# Designing a nanobody against an actinomycete endonuclease/exonuclease/phosphatase family protein

The target was an endonuclease/exonuclease/phosphatase family protein from Actinomycetes, possibly a single domain of it.

Target sequence: MGFTATATTANSVTTSGGVAQLTYNPGRIAPSNSAWSASRKPLAAEFTFGGEKFFLIANHFVSKGEDYSLHSQYQDPARASETQRTSQAAQVNSFTDSILAAQSTANVIVLGDLNDYQFSTTLSTLEGGVLTDLVDTLPASQQYTYVYDGNSQVLDHTLVSSAITSYDYDIVHINSEFPDQTSDHDPQVVRITP

Starting nanobody, numbered sequentially along the chain: QVQLVESGGGLVRPGGSLRLSCAASGSISSFFKMGWYRQAPGKQRELVARIRDDGYTNYADSVKGRFTISRDNAKNAVYLQMNSLKPEDTAVYYCNAFDPSVRNGDYWGQGTQVTVSS

The two are predicted to dock like this:
Amino acid sequence: MGFTATATTANSVTTSGGVAQLTYNPGRIAPSNSAWSASRKPLAAEFTFGGEKFFLIANHFVSKGEDYSLHSQYQDPARASETQRTSQAAQVNSFTDSILAAQSTANVIVLGDLNDYQFSTTLSTLEGGVLTDLVDTLPASQQYTYVYDGNSQVLDHTLVSSAITSYDYDIVHINSEFPDQTSDHDPQVVRITP
Amino acid sequence: QVQLVESGGGLVRPGGSLRLSCAASGSISSFFKMGWYRQAPGKQRELVARIRDDGYTNYADSVKGRFTISRDNAKNAVYLQMNSLKPEDTAVYYCNAFDPSVRNGDYWGQGTQVTVSS
Repeated sequence: MGFTATATTANSVTTSGGVAQLTYNPGRIAPSNSAWSASRKPLAAEFTFGGEKFFLIANHFVSKGEDYSLHSQYQDPARASETQRTSQAAQVNSFTDSILAAQSTANVIVLGDLNDYQFSTTLSTLEGGVLTDLVDTLPASQQYTYVYDGNSQVLDHTLVSSAITSYDYDIVHINSEFPDQTSDHDPQVVRITP
Repeated sequence: QVQLVESGGGLVRPGGSLRLSCAASGSISSFFKMGWYRQAPGKQRELVARIRDDGYTNYADSVKGRFTISRDNAKNAVYLQMNSLKPEDTAVYYCNAFDPSVRNGDYWGQGTQVTVSS
């Protein structure tokens, strides 16, 4: 299997017989849009599992730490990164809308380090009335994926389209609660039954 | 509280046209996106068209080239011009509006019947 996508290869959505298809597998979402300036471009891919097609959109939104330099910590830098994250969410939600316009029953999974919490405008924009954030399905005591300076947060998310109705979701708290980590974020486990 | 009110549905012959309108009452804020869904008897509700506050649009393949969505942000209104109507366009059409700044900001209208029949 060969991949033709690059950092600048823009993906789009077509349909064949009522089934949504990506023009590149994988490919980037709006990689030239200013929302992704100095930031990682999201990757969209499709695959088949259990006889069902799934769309996967992997993301790494701009972090609050990228607002800071030694000189900028005397400003309100969180506001700048929040504006950019919300714009990034709008671009990914628009691409999700394109998939669902091509196939209203499409299985869409949006995931990654979104650097914002489940009640933020960023996450609400990404949900766009068409995705469900799976973090919201956990007990409150388990809703964290990141620990910084003694504070726990939910920064990593998995969101699914309404066609994905049968799933088990959990966060494995191996990194955020232990000193010898391979990452400062906890991995997530999702089992989806089509 | 926001309420969406649809109008413009009715009975039309194949090849005819209708214009659906939807206005939000009780809201001053512009919505991030507004759109139209439809549901025919025995079928699931499906997206017809959606428009963002910046004018970006999405259309279902089955309506591309025949339907045009537009919005008036000052009135918080969305419109669907439906041309070259076919019997398979027969459905209840629902207005939808989404506000990401408000918890549970996904609003739906009551629906308006469109019937395309000889």

All structures here are computer models, and every binding outcome is a prediction drawn from them rather than a measurement.

1. F98H and D106R, both in the nanobody's CDR3, gave a poorer predicted binder than the starting sequence. The first change swapped a hydrophobic ring for a smaller, more polar one, and the second reversed a negative charge. Neither design settled into a reliable position on the target, so there were no contacts to explain the difference. The starting design remained the parent sequence.

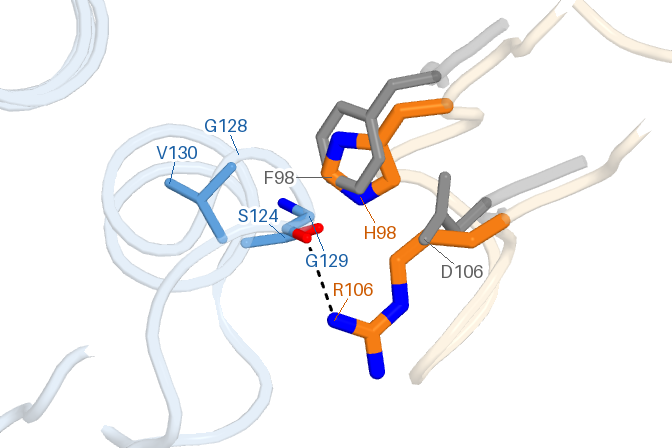
F98H and D106R with target residues S124, G128, G129 and V130, showing old side chains in gray, new ones in orange and the target's residues in blue. Each close-up shows one of several predicted models, with close polar atoms joined by dashes; a bond that most other predictions lack is treated as absent in the text.

2. With F32S in CDR1 and Y59E in CDR2, predicted binding was weaker than for the parent sequence. Each change replaced an aromatic ring with a polar or charged group, leaving less surface to bury. The placement on the target was still uncertain, however, so the cause could not be traced. Both changes were dropped.

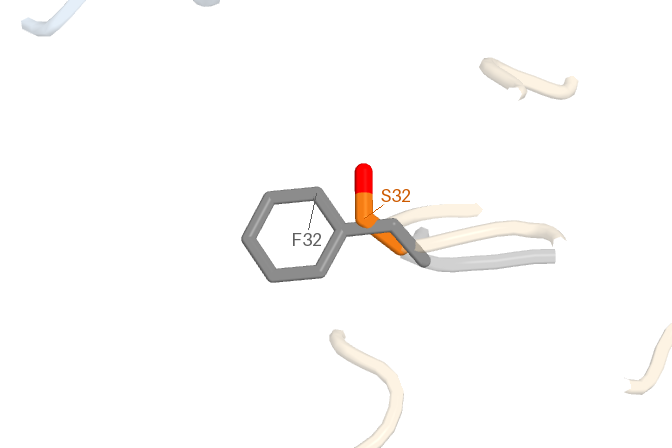
F32S, with the old binder laid onto the new pose and no target residue near enough to be drawn.

3. K33S, a single change in CDR1, was expected to hurt. Serine has neither the reach nor the positive charge of lysine, and the result suggested that one of those mattered here. With no trustworthy model of the complex, it was not possible to say which. The lysine stayed.

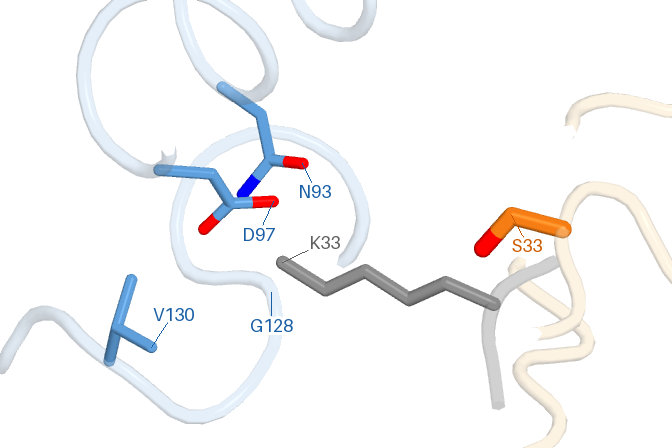
K33S with target residues N93, D97, G128 and V130.

4. R50L in CDR2 produced a large predicted gain. The nanobody now took up a well-defined position, with L50 resting against D97 on a target helix. Removing an arginine beside an aspartate might seem a bad trade, but the binder already carried positive charges at K33 and R52. A shorter, neutral side chain may have relieved crowding or repulsion among them, although the arginine's own contacts were too uncertain to compare. This design became the parent sequence.

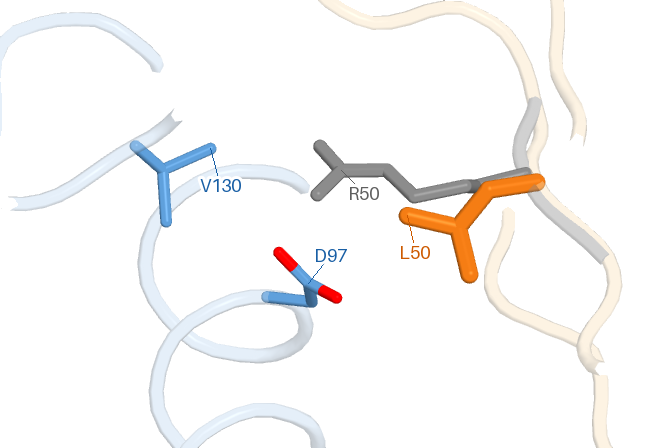
R50L with target residues D97 and V130.

5. Pairing Y56F in CDR2 with D106I in CDR3 led to a predicted loss. Y56 had leaned on the target's S94 and hydrogen-bonded to its S98. Phenylalanine, which lacks the hydroxyl, kept only the S94 contact. Meanwhile I106 lay against the target's G129, which the aspartate had only grazed. The lost hydrogen bond or the lost charge could have outweighed that closer fit, but the step did not separate them. Neither change was kept.

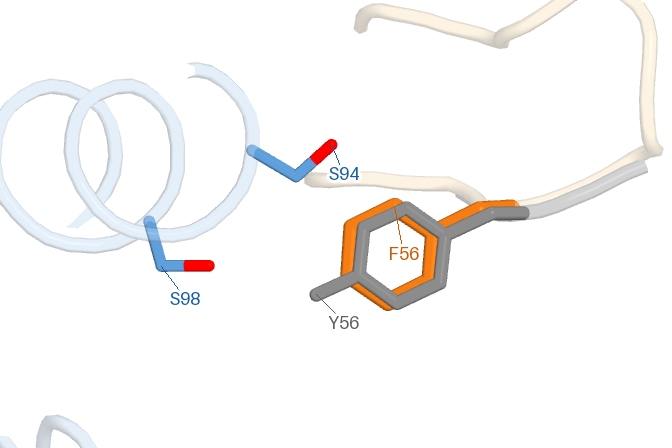
Y56F with target residues S94 and S98.

6. R52K in CDR2 and F98Y in CDR3 together made a better predicted binder. R52 had hydrogen-bonded to the target's S94 and the backbone of A90. The shorter K52 bonded to N93 and S94 instead and formed a salt bridge with D97. Y98 preserved the phenylalanine's contacts with the target's S124, G128 and G129 and added a hydrogen bond to the S124 backbone. Glycines leave the main chain exposed, which plausibly suits a flat ring with a polar tip. Nearby, the binder's Y56 and N58 gave up their hydrogen bonds to S98, and Y56 found the S94 backbone. Either change could have driven the gain, and both entered the parent sequence.

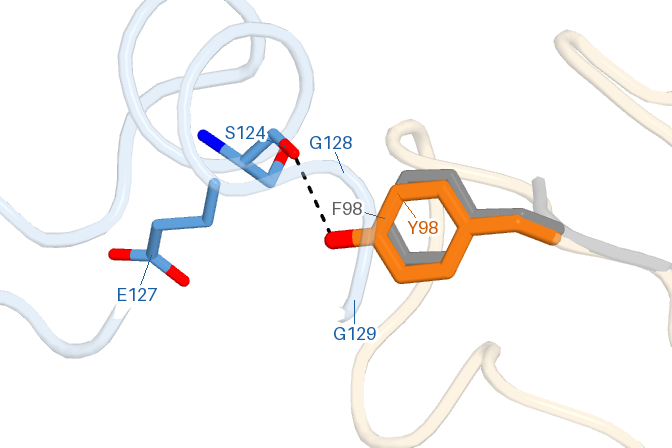
F98Y with target residues S124, E127, G128 and G129.

7. Predicted binding was stronger with Y56W and N58V, both in CDR2. Tryptophan lacked the tyrosine's hydrogen bond to the target's S94 backbone, but its broader ring covered both S94 and D97. At position 58, asparagine had touched the target's S98, whereas valine met A101, about a turn further along the helix. A small hydrophobic side chain is a natural partner for alanine's methyl group. Better coverage of this helix probably explained the gain, though the share due to each change was unknown. The pair was carried into the new parent sequence.

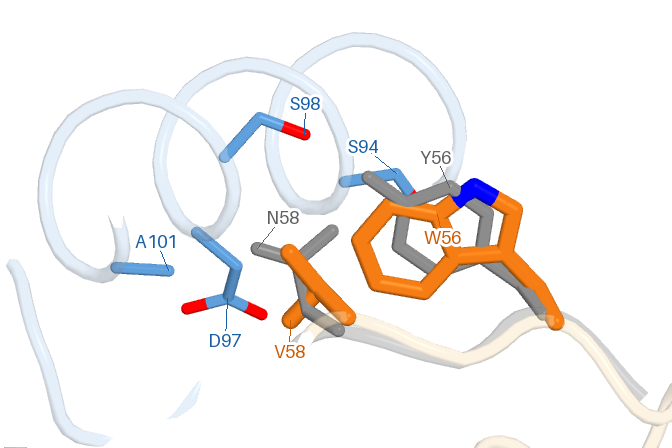
Y56W and N58V with target residues S94, D97, S98 and A101.

8. F32W in CDR1 left predicted binding about where it was. F32 had sat against A90 and T125, which lie on separate target helices. Tryptophan held those contacts and also reached N93, but the binder's K52 lost its salt bridge to D97. The larger ring evidently fitted, and its extra contact may have been offset by that loss. The parent sequence kept F32.

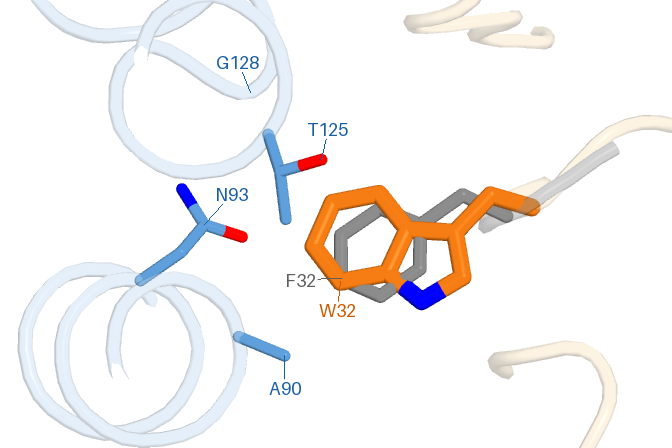
F32W with target residues A90, N93, T125 and G128.

9. Combining F32W with S101G in CDR3 made no real difference to predicted binding relative to the parent sequence. W32 again added N93 to its target contacts, and the salt bridge from K52 to D97 again disappeared. Neither serine nor glycine at binder position 101 touched the target consistently, which was in keeping with a result so like that of F32W alone. Neither change was adopted.

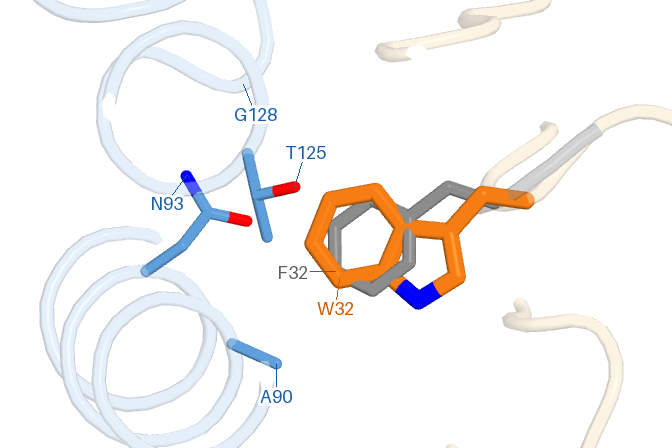
F32W with target residues A90, N93, T125 and G128.

10. L50R in CDR2, together with D99L in CDR3, was expected to hurt. The restored arginine lay against the target's D97, as leucine had, and also formed a salt bridge with it. That looked attractive, but the binder's K33 and K52 already paired with this aspartate in the parent sequence, so more positive charge may have been a burden, as step 4 suggested. Position 99 had no lasting target contact with either side chain, although D99L could have altered the loop's shape. The parent sequence stood.

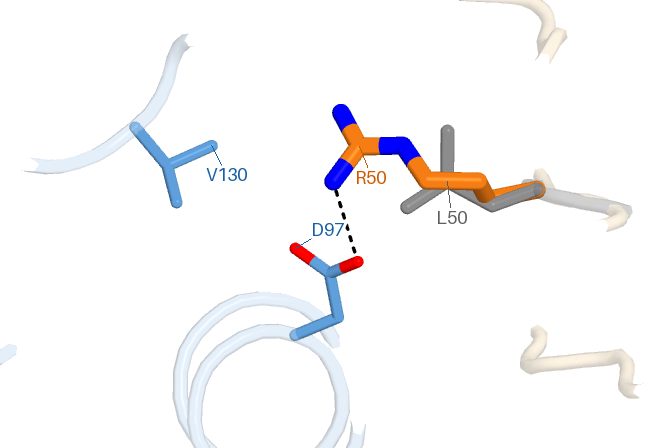
L50R with target residues D97 and V130.

11. S101G and D106N, both in CDR3, brought neither a predicted gain nor a loss. Binder position 101 still made no consistent contact. N106 hydrogen-bonded to the backbone of the target's G129, which D106 had merely brushed. An amide can donate such a bond, but at the edge of an interface it competes with water and may be worth little. Both changes were set aside.

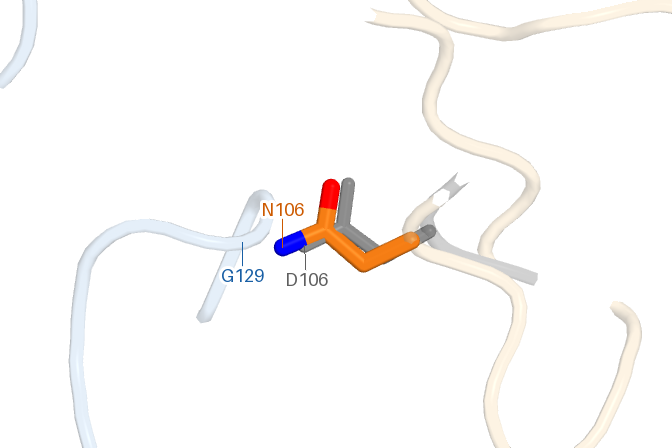
D106N with target residue G129.

12. F32P in CDR1 and Y98S in CDR3 gave a much poorer predicted binder. Proline lost the phenylalanine's hold on the target's A90 and T125. Serine only skimmed G128, where tyrosine had covered S124, G128 and G129 and bonded to the S124 backbone. A new salt bridge between the binder's R103 and the target's D136 did not make up the difference. Stripping away these rings probably removed much of the buried surface, and proline may also have distorted CDR1. The damage could not be divided between the changes, and both were discarded.

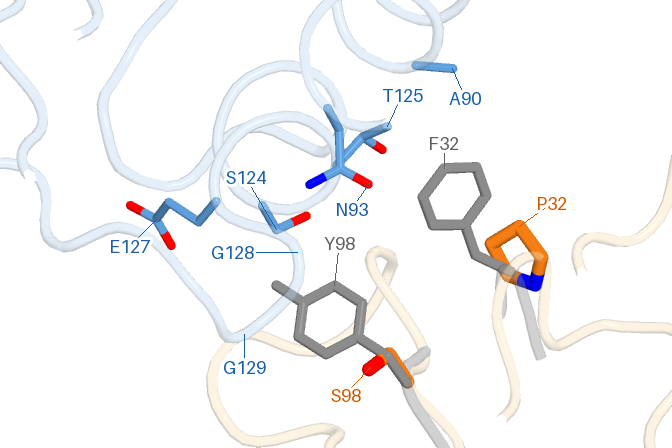
Y98S and F32P with target residues A90, N93, S124, T125, E127, G128 and G129.

13. With K52F and W56L in CDR2, predicted binding was essentially unchanged. F52 gave up the lysine's hydrogen bonds and salt bridge but lay across the target's S94 and D97, the patch W56 had covered. L56 made only glancing contact with S94. Elsewhere, the binder's F32 gained contact with N93 and its V58 lost contact with A101. The ring at 52 may have taken over the tryptophan's role, and the result suggested that a charge there was not essential. The parent sequence was retained.

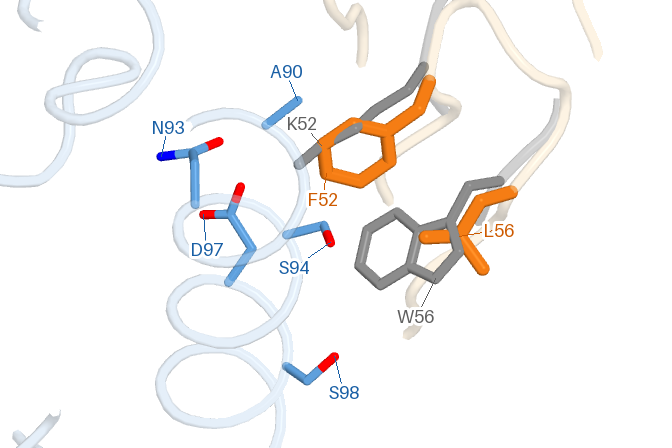
K52F and W56L with target residues A90, N93, S94, D97 and S98.

14. F32Y in CDR1 plus R103K in CDR3 was predicted to bind about as well as the parent sequence. Y32 kept the target's A90 and T125 and added packing and a hydrogen bond with N93, but the binder's K33 lost its own bond to N93. K103 no longer held the arginine's contact with the target's F119. These gains and losses may have cancelled, and neither change went forward.

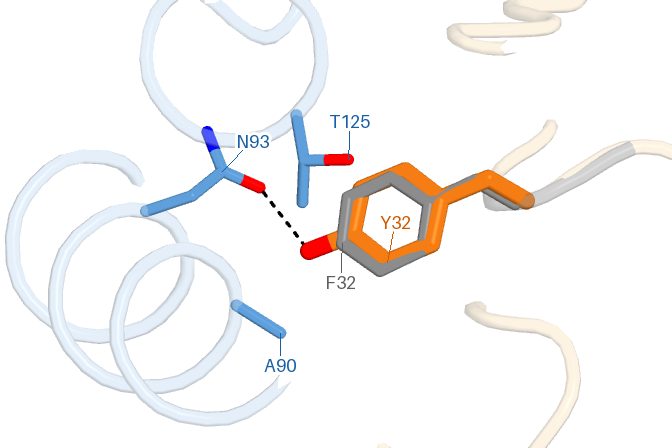
F32Y with target residues A90, N93 and T125.

15. K33S in CDR1 with K52Y in CDR2 caused a large predicted loss, and the nanobody no longer had a dependable position on the target. K33 had hydrogen-bonded to the target's N93, formed a salt bridge with D97, and both touched G128 and bonded to its backbone. K52 had engaged N93, S94 and D97. Together the changes removed the positive charges that met D97. K33S was the likelier culprit, since it was expected to hurt on its own in step 3 and a ring at 52 was tolerated in step 13, but K52Y was never tried alone. Neither was kept.

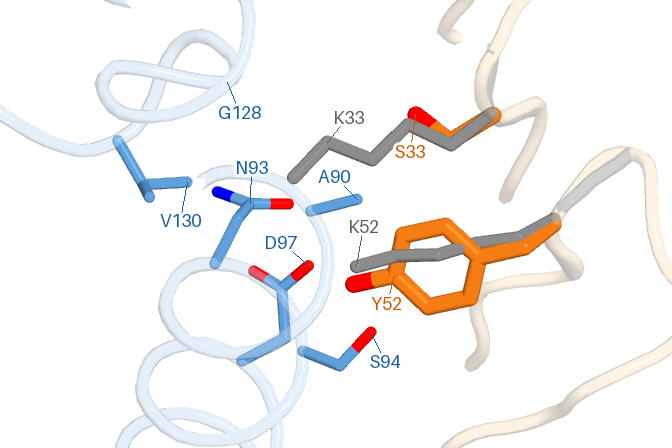
K52Y and K33S, with the variant laid onto the earlier design's pose, near target residues A90, N93, S94, D97, G128 and V130.

The best design was the one from step 7, carrying R50L, R52K, Y56W, N58V and F98Y. It was a far better predicted binder than the start, with a confidently modeled interface.

Final sequence: QVQLVESGGGLVRPGGSLRLSCAASGSISSFFKMGWYRQAPGKQRELVALIKDDGWTVYADSVKGRFTISRDNAKNAVYLQMNSLKPEDTAVYYCNAYDPSVRNGDYWGQGTQVTVSS

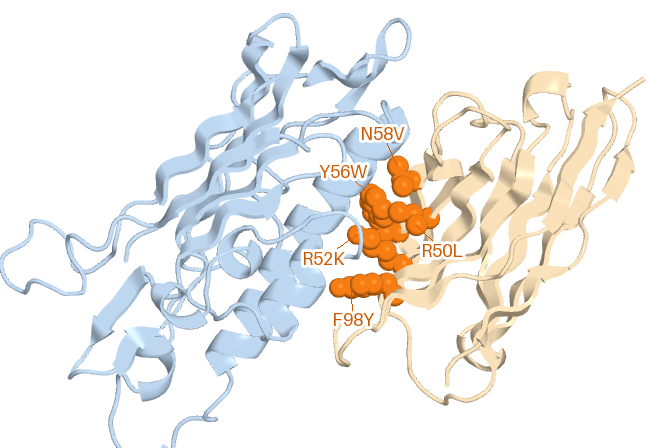
The whole final complex, with the target in pale blue, the binder in pale orange and the side chains that differ from the start as orange spheres.

The predictions favor a binder that covers the target's helical face from A90 to A101 and the neighboring stretch from S124 to G129. At the center, they favor a lysine at binder position 33 to reach N93, D97 and G128, with a neutral leucine at 50, the change most clearly tied to a predicted gain. Along the helix, the favored combination is K52 by N93 and D97, a broad ring at 56 over S94 and D97, and a small hydrophobic residue at 58 against A101. Phenylalanine at 52 with leucine at 56 did about as well.

On the other side, the predictions favor an aromatic residue at 32 against A90 and T125, where phenylalanine, tryptophan and tyrosine all served, and tyrosine at 98 over S124, G128 and G129. The binder's P100 against S124 and T125, L47 against A101 and D61 against T15 also contributed contacts but were never varied. Changes at binder positions 101, 103 and 106 showed no predicted benefit. The models argue against shortening K33, returning arginine to position 50, or removing the rings at 32 and 98 together, and they caution that an added hydrogen bond or salt bridge need not mean stronger predicted binding.